User: How does a small protein grip a site where oily side chains lie among charged groups and exposed backbone, all competing with water? The target is a CheW domain protein from Pleurocapsales, and the binder is a 70-residue minibinder.

Target: MLAKAIATDNLTTISAGTLKLLVFEMGKLTLALPVEQVKKVIRYQPTYGSGLSHVSISHLGDEEITIVDLHQKLFKTSQLNESESQGYFVITKAFSGKGIAGEPLGIIVMKTPILLEVSLAQIRVLPNSYRHADTLEIASHVAIVPQESESNLTIFILDIDRLV

Starting binder: NEEDDELTEEERELMIEVIIKLIQKLEDTWKEDGTIPLSSLSPEDQEFFRVILSPGNPGFRRRFLRLLSR

This is the structural model for those sequences.
């Protein structure tokens, strides 16, 4: 009985594994990073331009951190307000990507991110053809999470190497 | 002209809503390796996929908005 149930629901059992996500909204998109890729979340700090409309630099202590305005990248507009500091930076760990030194990134988010644990069985790989679409290029996976009394929550899991 | 081929912020939000709805319709057929049997979708939904996945093609905005108006 138990072995049969495990075989039929293998990917949804405790032994099937889960992934902790740091989740944040970006317009109508729900985005996430695996918590293991996140160094910290801090309040917004001043940024200085870099020549790209969605990329800037912030001085965090003695370090210069590349900051990405994903709303600007995805929607061609920024949610930042000139007259006030708003939101947060989600700072990634130093990530060794192919061909890049693996420097940490700061992602601008306007509302406090939340933690959500999802089953690996709820995660799907985005095909390469989807990742060439303008809006989906920044994501590598999708999590489809059931919700009580609501439609499923679709979460786009970011690929740090495609955010700049 | 060609500068108008980029979607506005509102149009991008509509495109995202379409993408999310399509993903939800595929939930039961989406393989873990990313394989999606598009033939299980209606002809209209298949056309949305083809247009959305070719954003660099000339006339993308016009084709996308045409599908929304149906």
């Amino acid at each position: 009985m138990l072995a049969k149930a495990i075989a039929t629901d293998n990917l949804t059992t405790i032994s099937a594994g889960t992934l902790k996500l740091l989740v944040f909204e970006m317009g109508k998109l729900t985005l996430a990073l695996p918590v293991e890729q996140v160094k910290k979340v801090i309040r917004y700090q001043p940024t200085y331009g870099s020549g790209l409309s969605h990329v800037s630099i912030s001085h965090l202590g003695d370090e210069e951190i590349t900051i990405v305005d994903l709303h600007q990248k995805l929607f061609k507009t920024s949610q930042l307000n000139e007259s006030e500091s708003q939101g947060y930076f989600v700072i990634t760990k130093a990530f060794s990507g192919k061909g890049i030194a693996g420097e940490p990134l700061g992602i601008i988010v306007m509302k406090t991110p939340i933690l959500l644990e999802v089953s690996l069985a709820q995660i799907r790989v985005l095909p390469n053809s989807y990742r060439h679409a303008d809006t989906l290029e920044i994501a590598s996976h999708v999590a489809i999470v059931p919700q009580e009394s609501e439609s499923n929550l679709t979460i786009f899991i970011l690929d740090i190497d495609r955010l700049v | 002209n060609e500068e108008d081929d980029e979607l506005t912020e509102e149009e991008r939000e509509l495109m995202i809503e379409v993408i999310i709805k399509l993903i939800q319709k595929l939930e039961d057929t989406w393989k873990e390796d990313g394989t999606i049997p598009l033939s299980s979708l209606s002809p209209e939904d298949q056309e949305f996929f083809r247009v959305i996945l070719s954003p660099g093609n000339p006339g993308f905005r016009r084709r996308f908005l045409r599908l929304l108006s149906r």

Advisor: It has to cover the nonpolar surface while giving partners to any polar groups it buries. All structures and binding effects here are computed, and none has been tested by experiment.

At the start, the binder's first helix runs from target F75 past L136 and F156 to I144, the following loop meets R124 and V125, and helix 2 lies against Y130. Numbers above 70 always belong to the target, and lower ones to the binder unless marked. Each design is made from and compared with the reference, the best design so far.

User: What does W30Q/F49L do?

Advisor: Loop residue W30 rests on R124 and L126 and hydrogen-bonds to R124 and the V125 backbone, while F49 in helix 2 touches Y130. The pair is predicted to impair binding. The variant cannot be placed reliably, so its contacts are unknown, though losing aromatic surface at both sites may be the cost.

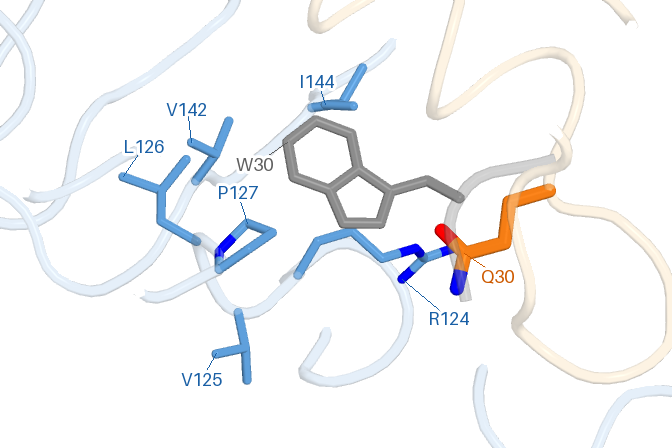
W30Q overlaid on the starting pose near R124, V125 and L126, with the old side chain gray, the new one orange and target residues blue. In every panel, a dashed line is a polar contact in that particular model; the text counts only contacts that most of the models share.

User: And E27W/F49T/R66E?

Advisor: E27 in helix 1 touches I144 and hydrogen-bonds to N152, F49 meets Y130, and R66 in helix 3 has no lasting target contact. Predicted affinity rises, making this the reference. W27 spreads across Q122, R124, V142, A143 and I144, T49 stays on Y130, and E66 remains free. The broad indole probably helps by covering these strands, although its share is not isolated.

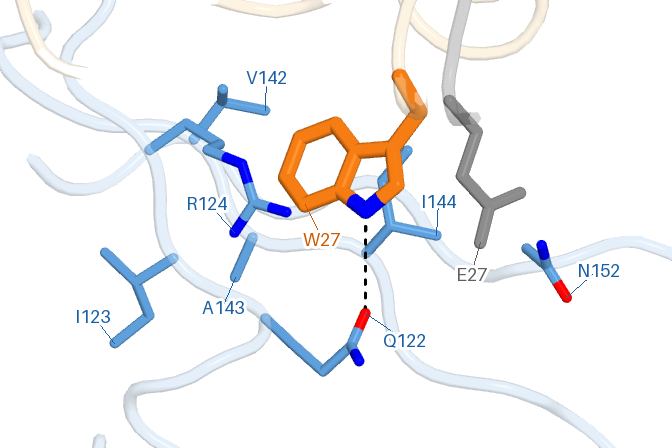
E27W among target Q122, R124, V142 and I144.

User: What about E13L/G34V?

Advisor: E13 in helix 1 lies against target K28 and hydrogen-bonds to its backbone, while loop residue G34 grazes V125 and P127. This design is expected to reduce affinity. L13 touches target K28 and F75 but cannot make that bond, V34 only brushes P127, and W30 loses its bond to V125. The added nonpolar contact apparently fails to repay the polar losses.

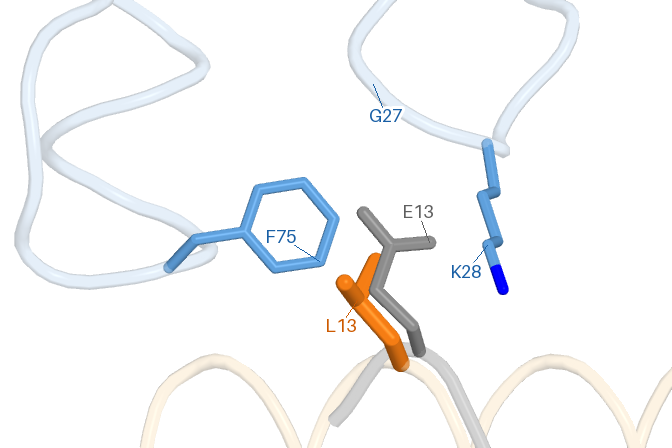
E13L beside target K28 and F75.

User: How does Q24N/W30I fare?

Advisor: Q24 in helix 1 hydrogen-bonds to T154 and the N152 backbone; W30 covers R124, L126, P127 and V142 and bonds to V125. The replacements are predicted to improve binding and are kept. N24 bonds to N152 and T154, and I30 touches R124 and P127, its backbone bonding to R124. E32 gains a backbone pairing with V125, suggesting that the loop settles better along the target strand.

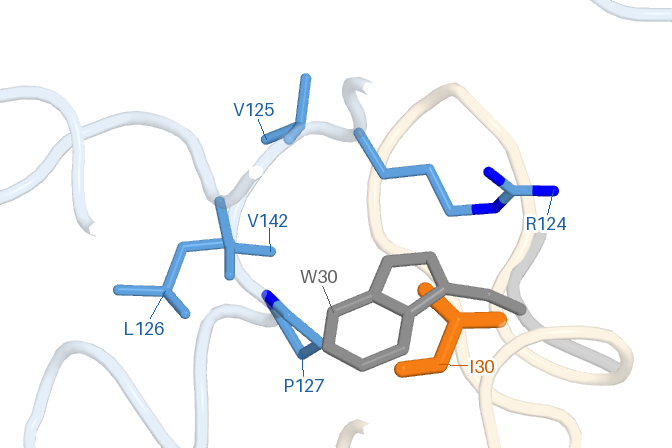
W30I with target R124, V125 and P127.

User: What happens with E32P/S40A/P55A?

Advisor: All are loop positions: E32 pairs with the V125 backbone, S40 has no stable partner, and P55 touches H132. The combination is expected to enhance affinity and becomes the reference. P32 keeps the pairing, A40 stays free, A55 skims H132 and A133, and I52 now reaches Y130. Proline may hold the loop in shape while its carbonyl accepts the hydrogen bond, but the other replacements could contribute.

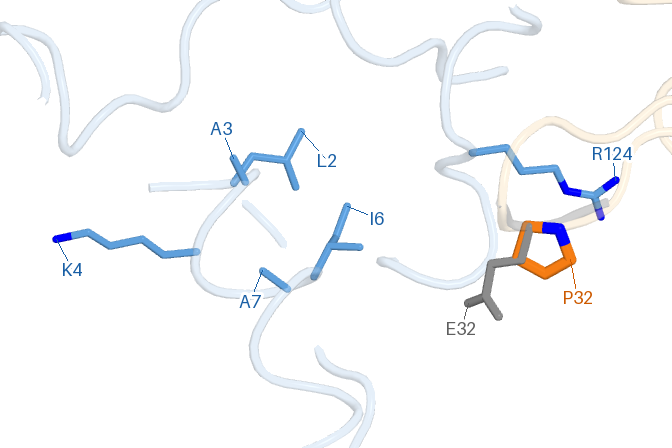
E32P with target R124 and nearby N-terminal residues, including K4 and I6.

User: And I19L/I52Q?

Advisor: I19 in helix 1 sits against Y130 and L136, and I52 in helix 2 also touches Y130. Predicted affinity falls. Both new residues keep the same partners, so the contacts do not explain it; altered branching or a polar amide beside the ring might fit less well.

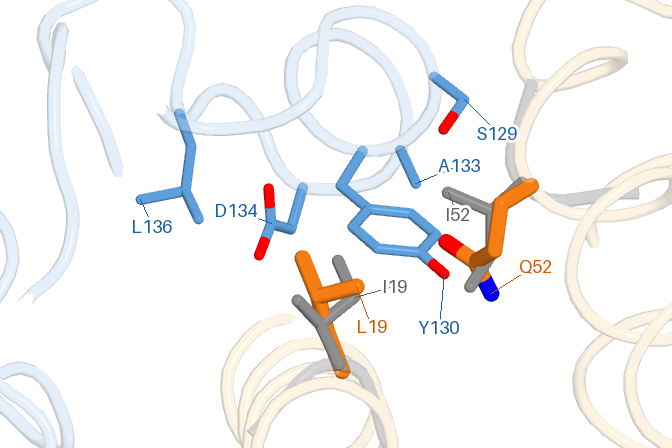
I19L/I52Q around target Y130 and L136.

User: What comes of N24S/T49R/L53H?

Advisor: N24 bonds to N152 and T154, T49 touches and hydrogen-bonds to Y130, and L53 in helix 2 rests on S129. The set is predicted to be neutral, and the reference stands. S24 loses its bonds and R49 shifts to S129, while H53 meets H132 with a backbone hydrogen bond and R12 gains a bond to T135. Gains and losses may cancel.

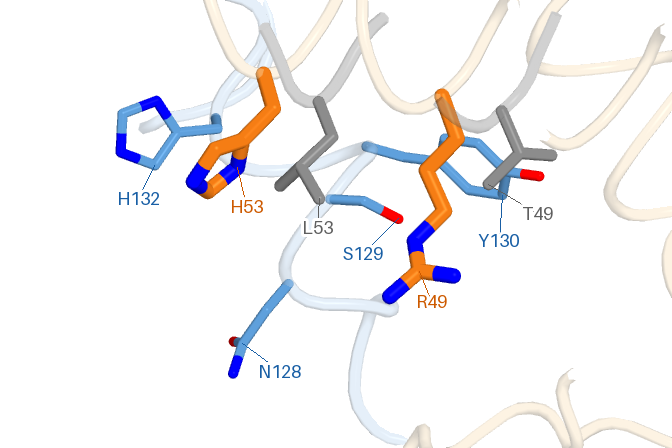
T49R/L53H near target S129, Y130 and H132.

User: What about I19F/N24I/I52N?

Advisor: I19 and I52 both contact Y130, I19 also meets L136, and N24 bonds to N152 and T154. This design is predicted to be strongly deleterious. F19 trades Y130 for A133, I24 cannot form the amide's bonds, and N52 loses steady contact. I36 also leaves Y130 and the R12 salt bridge to D134 disappears, so the damage seems widespread.

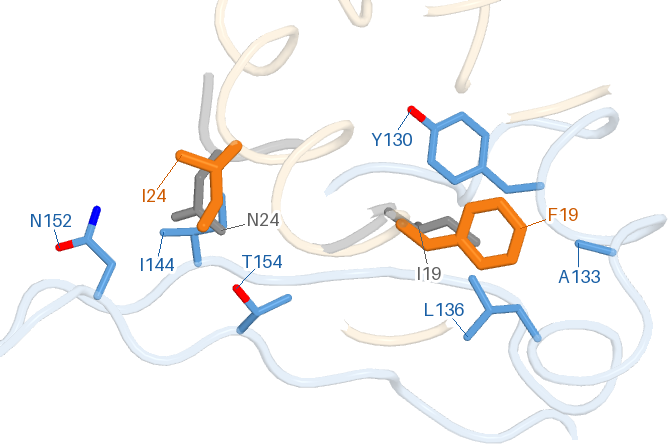
I19F/N24I with target Y130, L136, N152 and T154.

User: How does P32E/T49F compare?

Advisor: These restore starting residues where P32 pairs with V125 and T49 bonds to Y130. Predicted affinity falls sharply. E32 keeps the pairing and touches R124, but F49 lies on S129 instead of Y130, and L22 also loses Y130. A looser loop, a disturbed fit around the tyrosine, or both could be responsible.

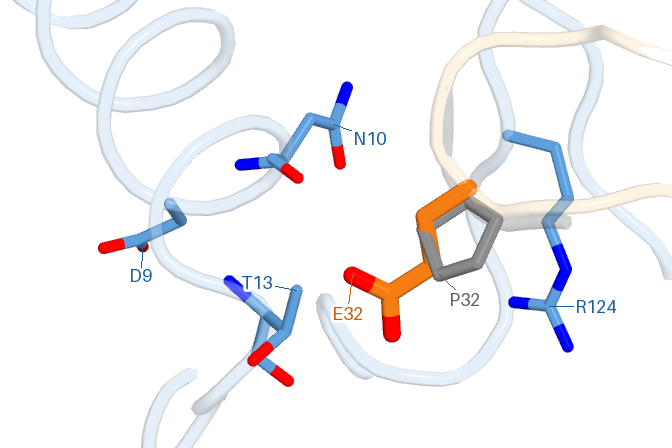
P32E near target R124, D9 and N10.

User: And I19Y/P32Y/I52W?

Advisor: I19 touches Y130 and L136, P32 pairs with V125, and I52 meets Y130. The three aromatics are expected to reduce affinity greatly. Y32 keeps the pairing and adds A121 and R124, but Y19 turns to L126, L136 and F156, and W52 finds no stable partner. L22 and I23 lose Y130 too, suggesting that large rings disrupt the cluster around it.

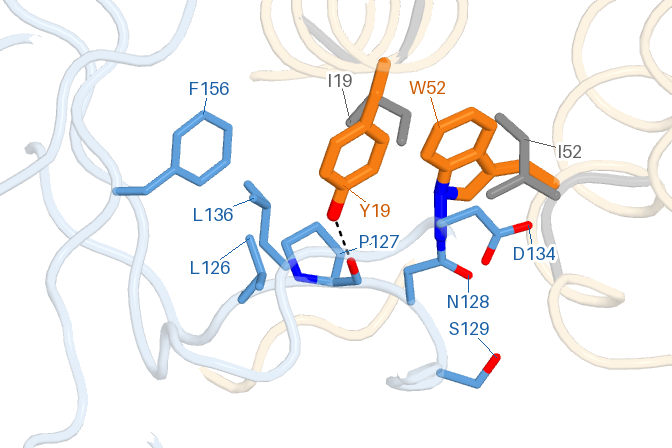
I19Y/I52W with target L126, S129, L136 and F156.

User: What does E13H/I23M/W27N do?

Advisor: Along helix 1, E13 touches target K28, I23 meets Y130, V142 and F156, and W27 spans the strands around R124 and I144. The design is predicted to impair binding severely. H13 adds F75, M23 exchanges F156 for P127, and N27 retains only I144. Losing the indole's coverage is a likely cause, though it is not tested alone.

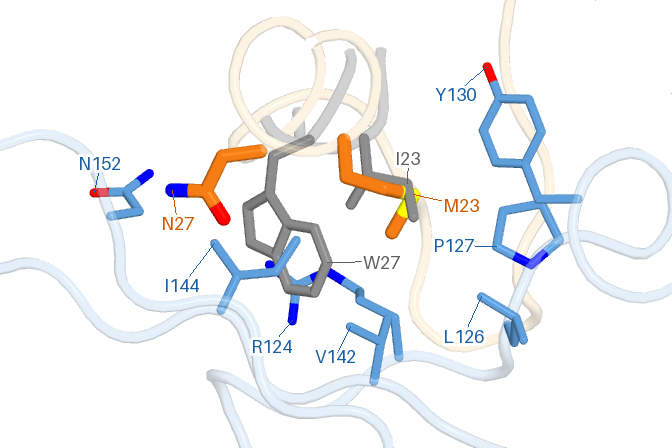
I23M/W27N with target R124, Y130, V142 and I144.

User: What about I52L/L53A?

Advisor: I52 lies against Y130, and L53 against S129. The pair is predicted to be beneficial and is carried forward. Both contacts persist, A53 adds a backbone-to-backbone hydrogen bond with S129, and A55 settles on A133. The smaller side chain may let the end of helix 2 approach more closely.

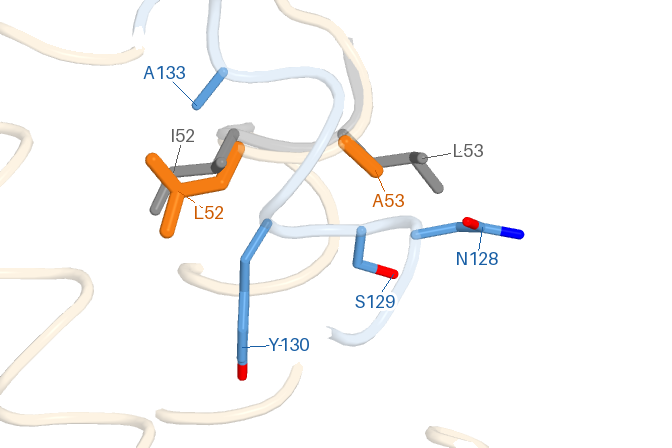
I52L/L53A beside target S129, Y130 and A133.

User: How does I19Q/P32M/A53L fare?

Advisor: I19 contacts Y130 and L136, while P32 and A53 pair with the backbones of V125 and S129. Predicted affinity falls steeply. Q19 keeps its neighbors and M32 adds R124, but L53 loses the S129 bond and T49 leaves Y130. A polar amide in a nonpolar cluster, a freer loop and a displaced helix 2 are all plausible costs.

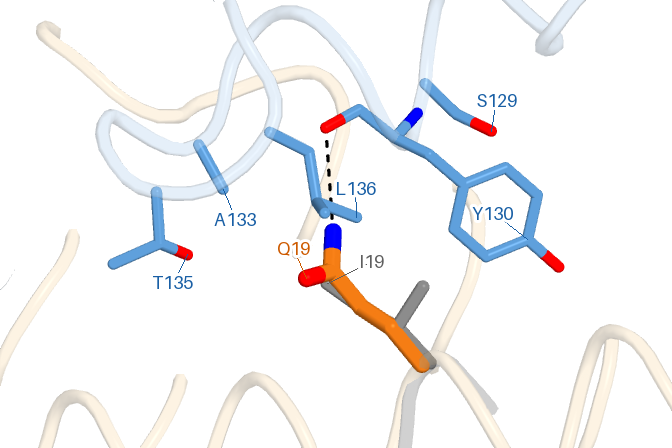
I19Q near target Y130 and L136.

User: And I16W/G34W?

Advisor: I16 in helix 1 nestles against target L29 and F75, and G34 lightly brushes V125 and P127. These replacements are predicted to be highly deleterious. No dependable binding arrangement emerges, so crowding by either tryptophan is only a guess.

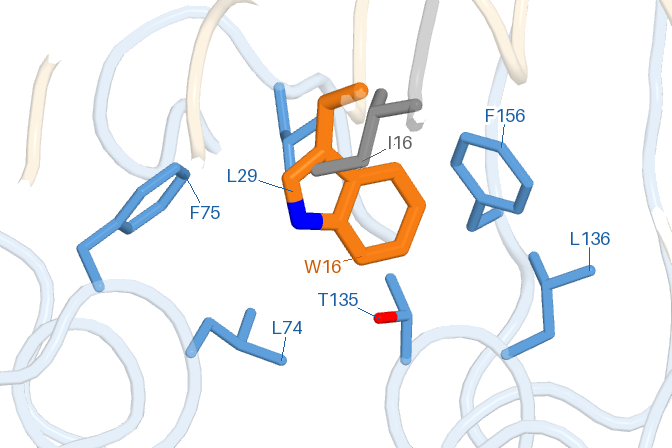
I16W with target L29, F75 and L136.

User: What happens with E2A/E9S/F60Y?

Advisor: E2 near the N-terminus and F60 in helix 3 have no regular target partners, and E9 in helix 1 only grazes H71 and T77. Predicted affinity is essentially unchanged, so the reference stays. S9 hydrogen-bonds to the F75 backbone, while A2 and Y60 remain free. A bond at the rim may gain little over one to water.

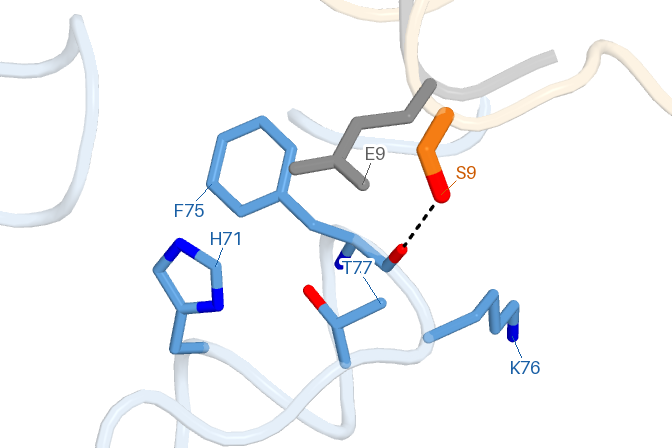
E9S near target H71, F75 and T77.

User: What about W27F/T49L/A53E?

Advisor: W27 covers the strand patch including V142 and A143, T49 bonds to Y130, and A53 pairs with S129. The design is expected to reduce affinity substantially. F27 loses V142, A143 and the backbone bond to R124, while L49 and E53 keep touching their partners without hydrogen bonds. Reduced coverage and lost bonds probably add up.

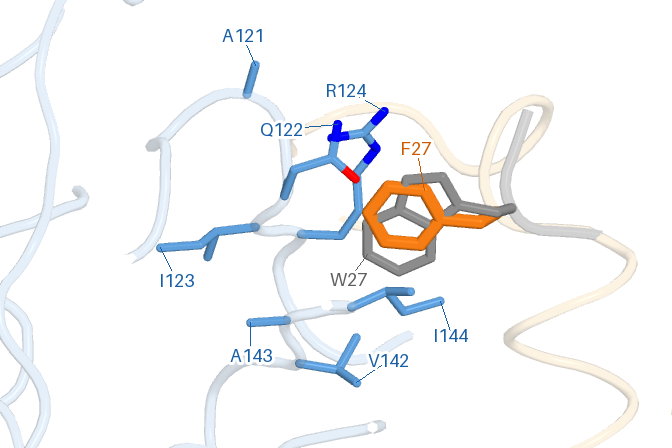
W27F among target Q122, R124, V142 and I144.

User: And I20F/N24S/D33Q?

Advisor: I20 in helix 1 rests on T154 and F156, N24 bonds to N152 and T154, and loop residue D33 skims V125. This set is predicted to impair binding greatly. F20 additionally reaches target L29, S24 loses the bonds, Q33 changes little, and W27 loses its bond to R124. Since N24S also appears in a neutral design, suspicion falls on the bulk of F20, though other replacements may have compensated there.

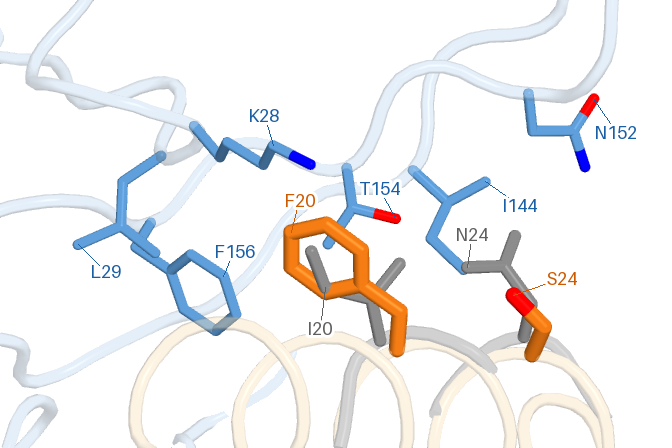
I20F/N24S with target L29, N152, T154 and F156.

User: Which design is best overall, and what does this target want?

Advisor: The best carries Q24N/E27W/W30I/E32P/S40A/F49T/I52L/L53A/P55A/R66E. Its predicted affinity is far above that of the start, and its interface is modeled with confidence.

Final binder: NEEDDELTEEERELMIEVIIKLINKLWDTIKPDGTIPLSALSPEDQEFTRVLASAGNPGFRRRFLELLSR

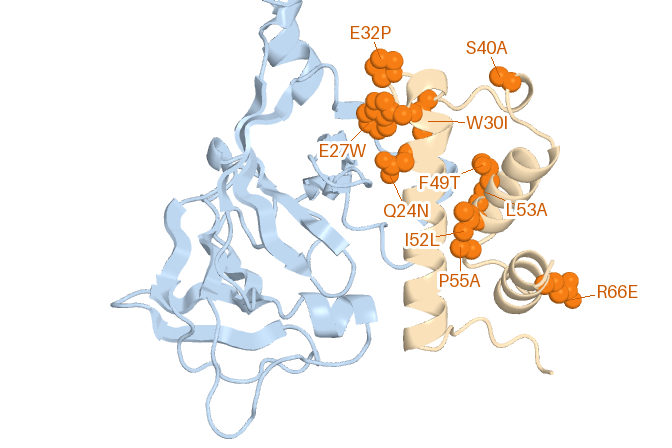
The final complex, with the target pale blue, the binder pale orange and side chains that differ from the start as orange spheres.

The predictions favor an aliphatic face on helix 1, with I16 on target L29 and F75, I19 on Y130 and L136, and I20 and I23 on F156. Salt bridges flank it, from R12 to D134 and from E17 to target K28. Farther along, they favor a short amide at 24 for N152 and T154, and tryptophan at 27 across the strands.

In the loop, I30 and P32 support backbone bonds to R124 and V125. Target Y130 is best surrounded by modest side chains, including L22, I36, T49 and L52, with a small A53 pairing with S129.

Because replacements come in groups, individual preferences remain inferences. The predictions argue against aromatic bulk at 16, 19, 20 and 52, polar amides at 19 and 52, shrinking W27 and giving up P32.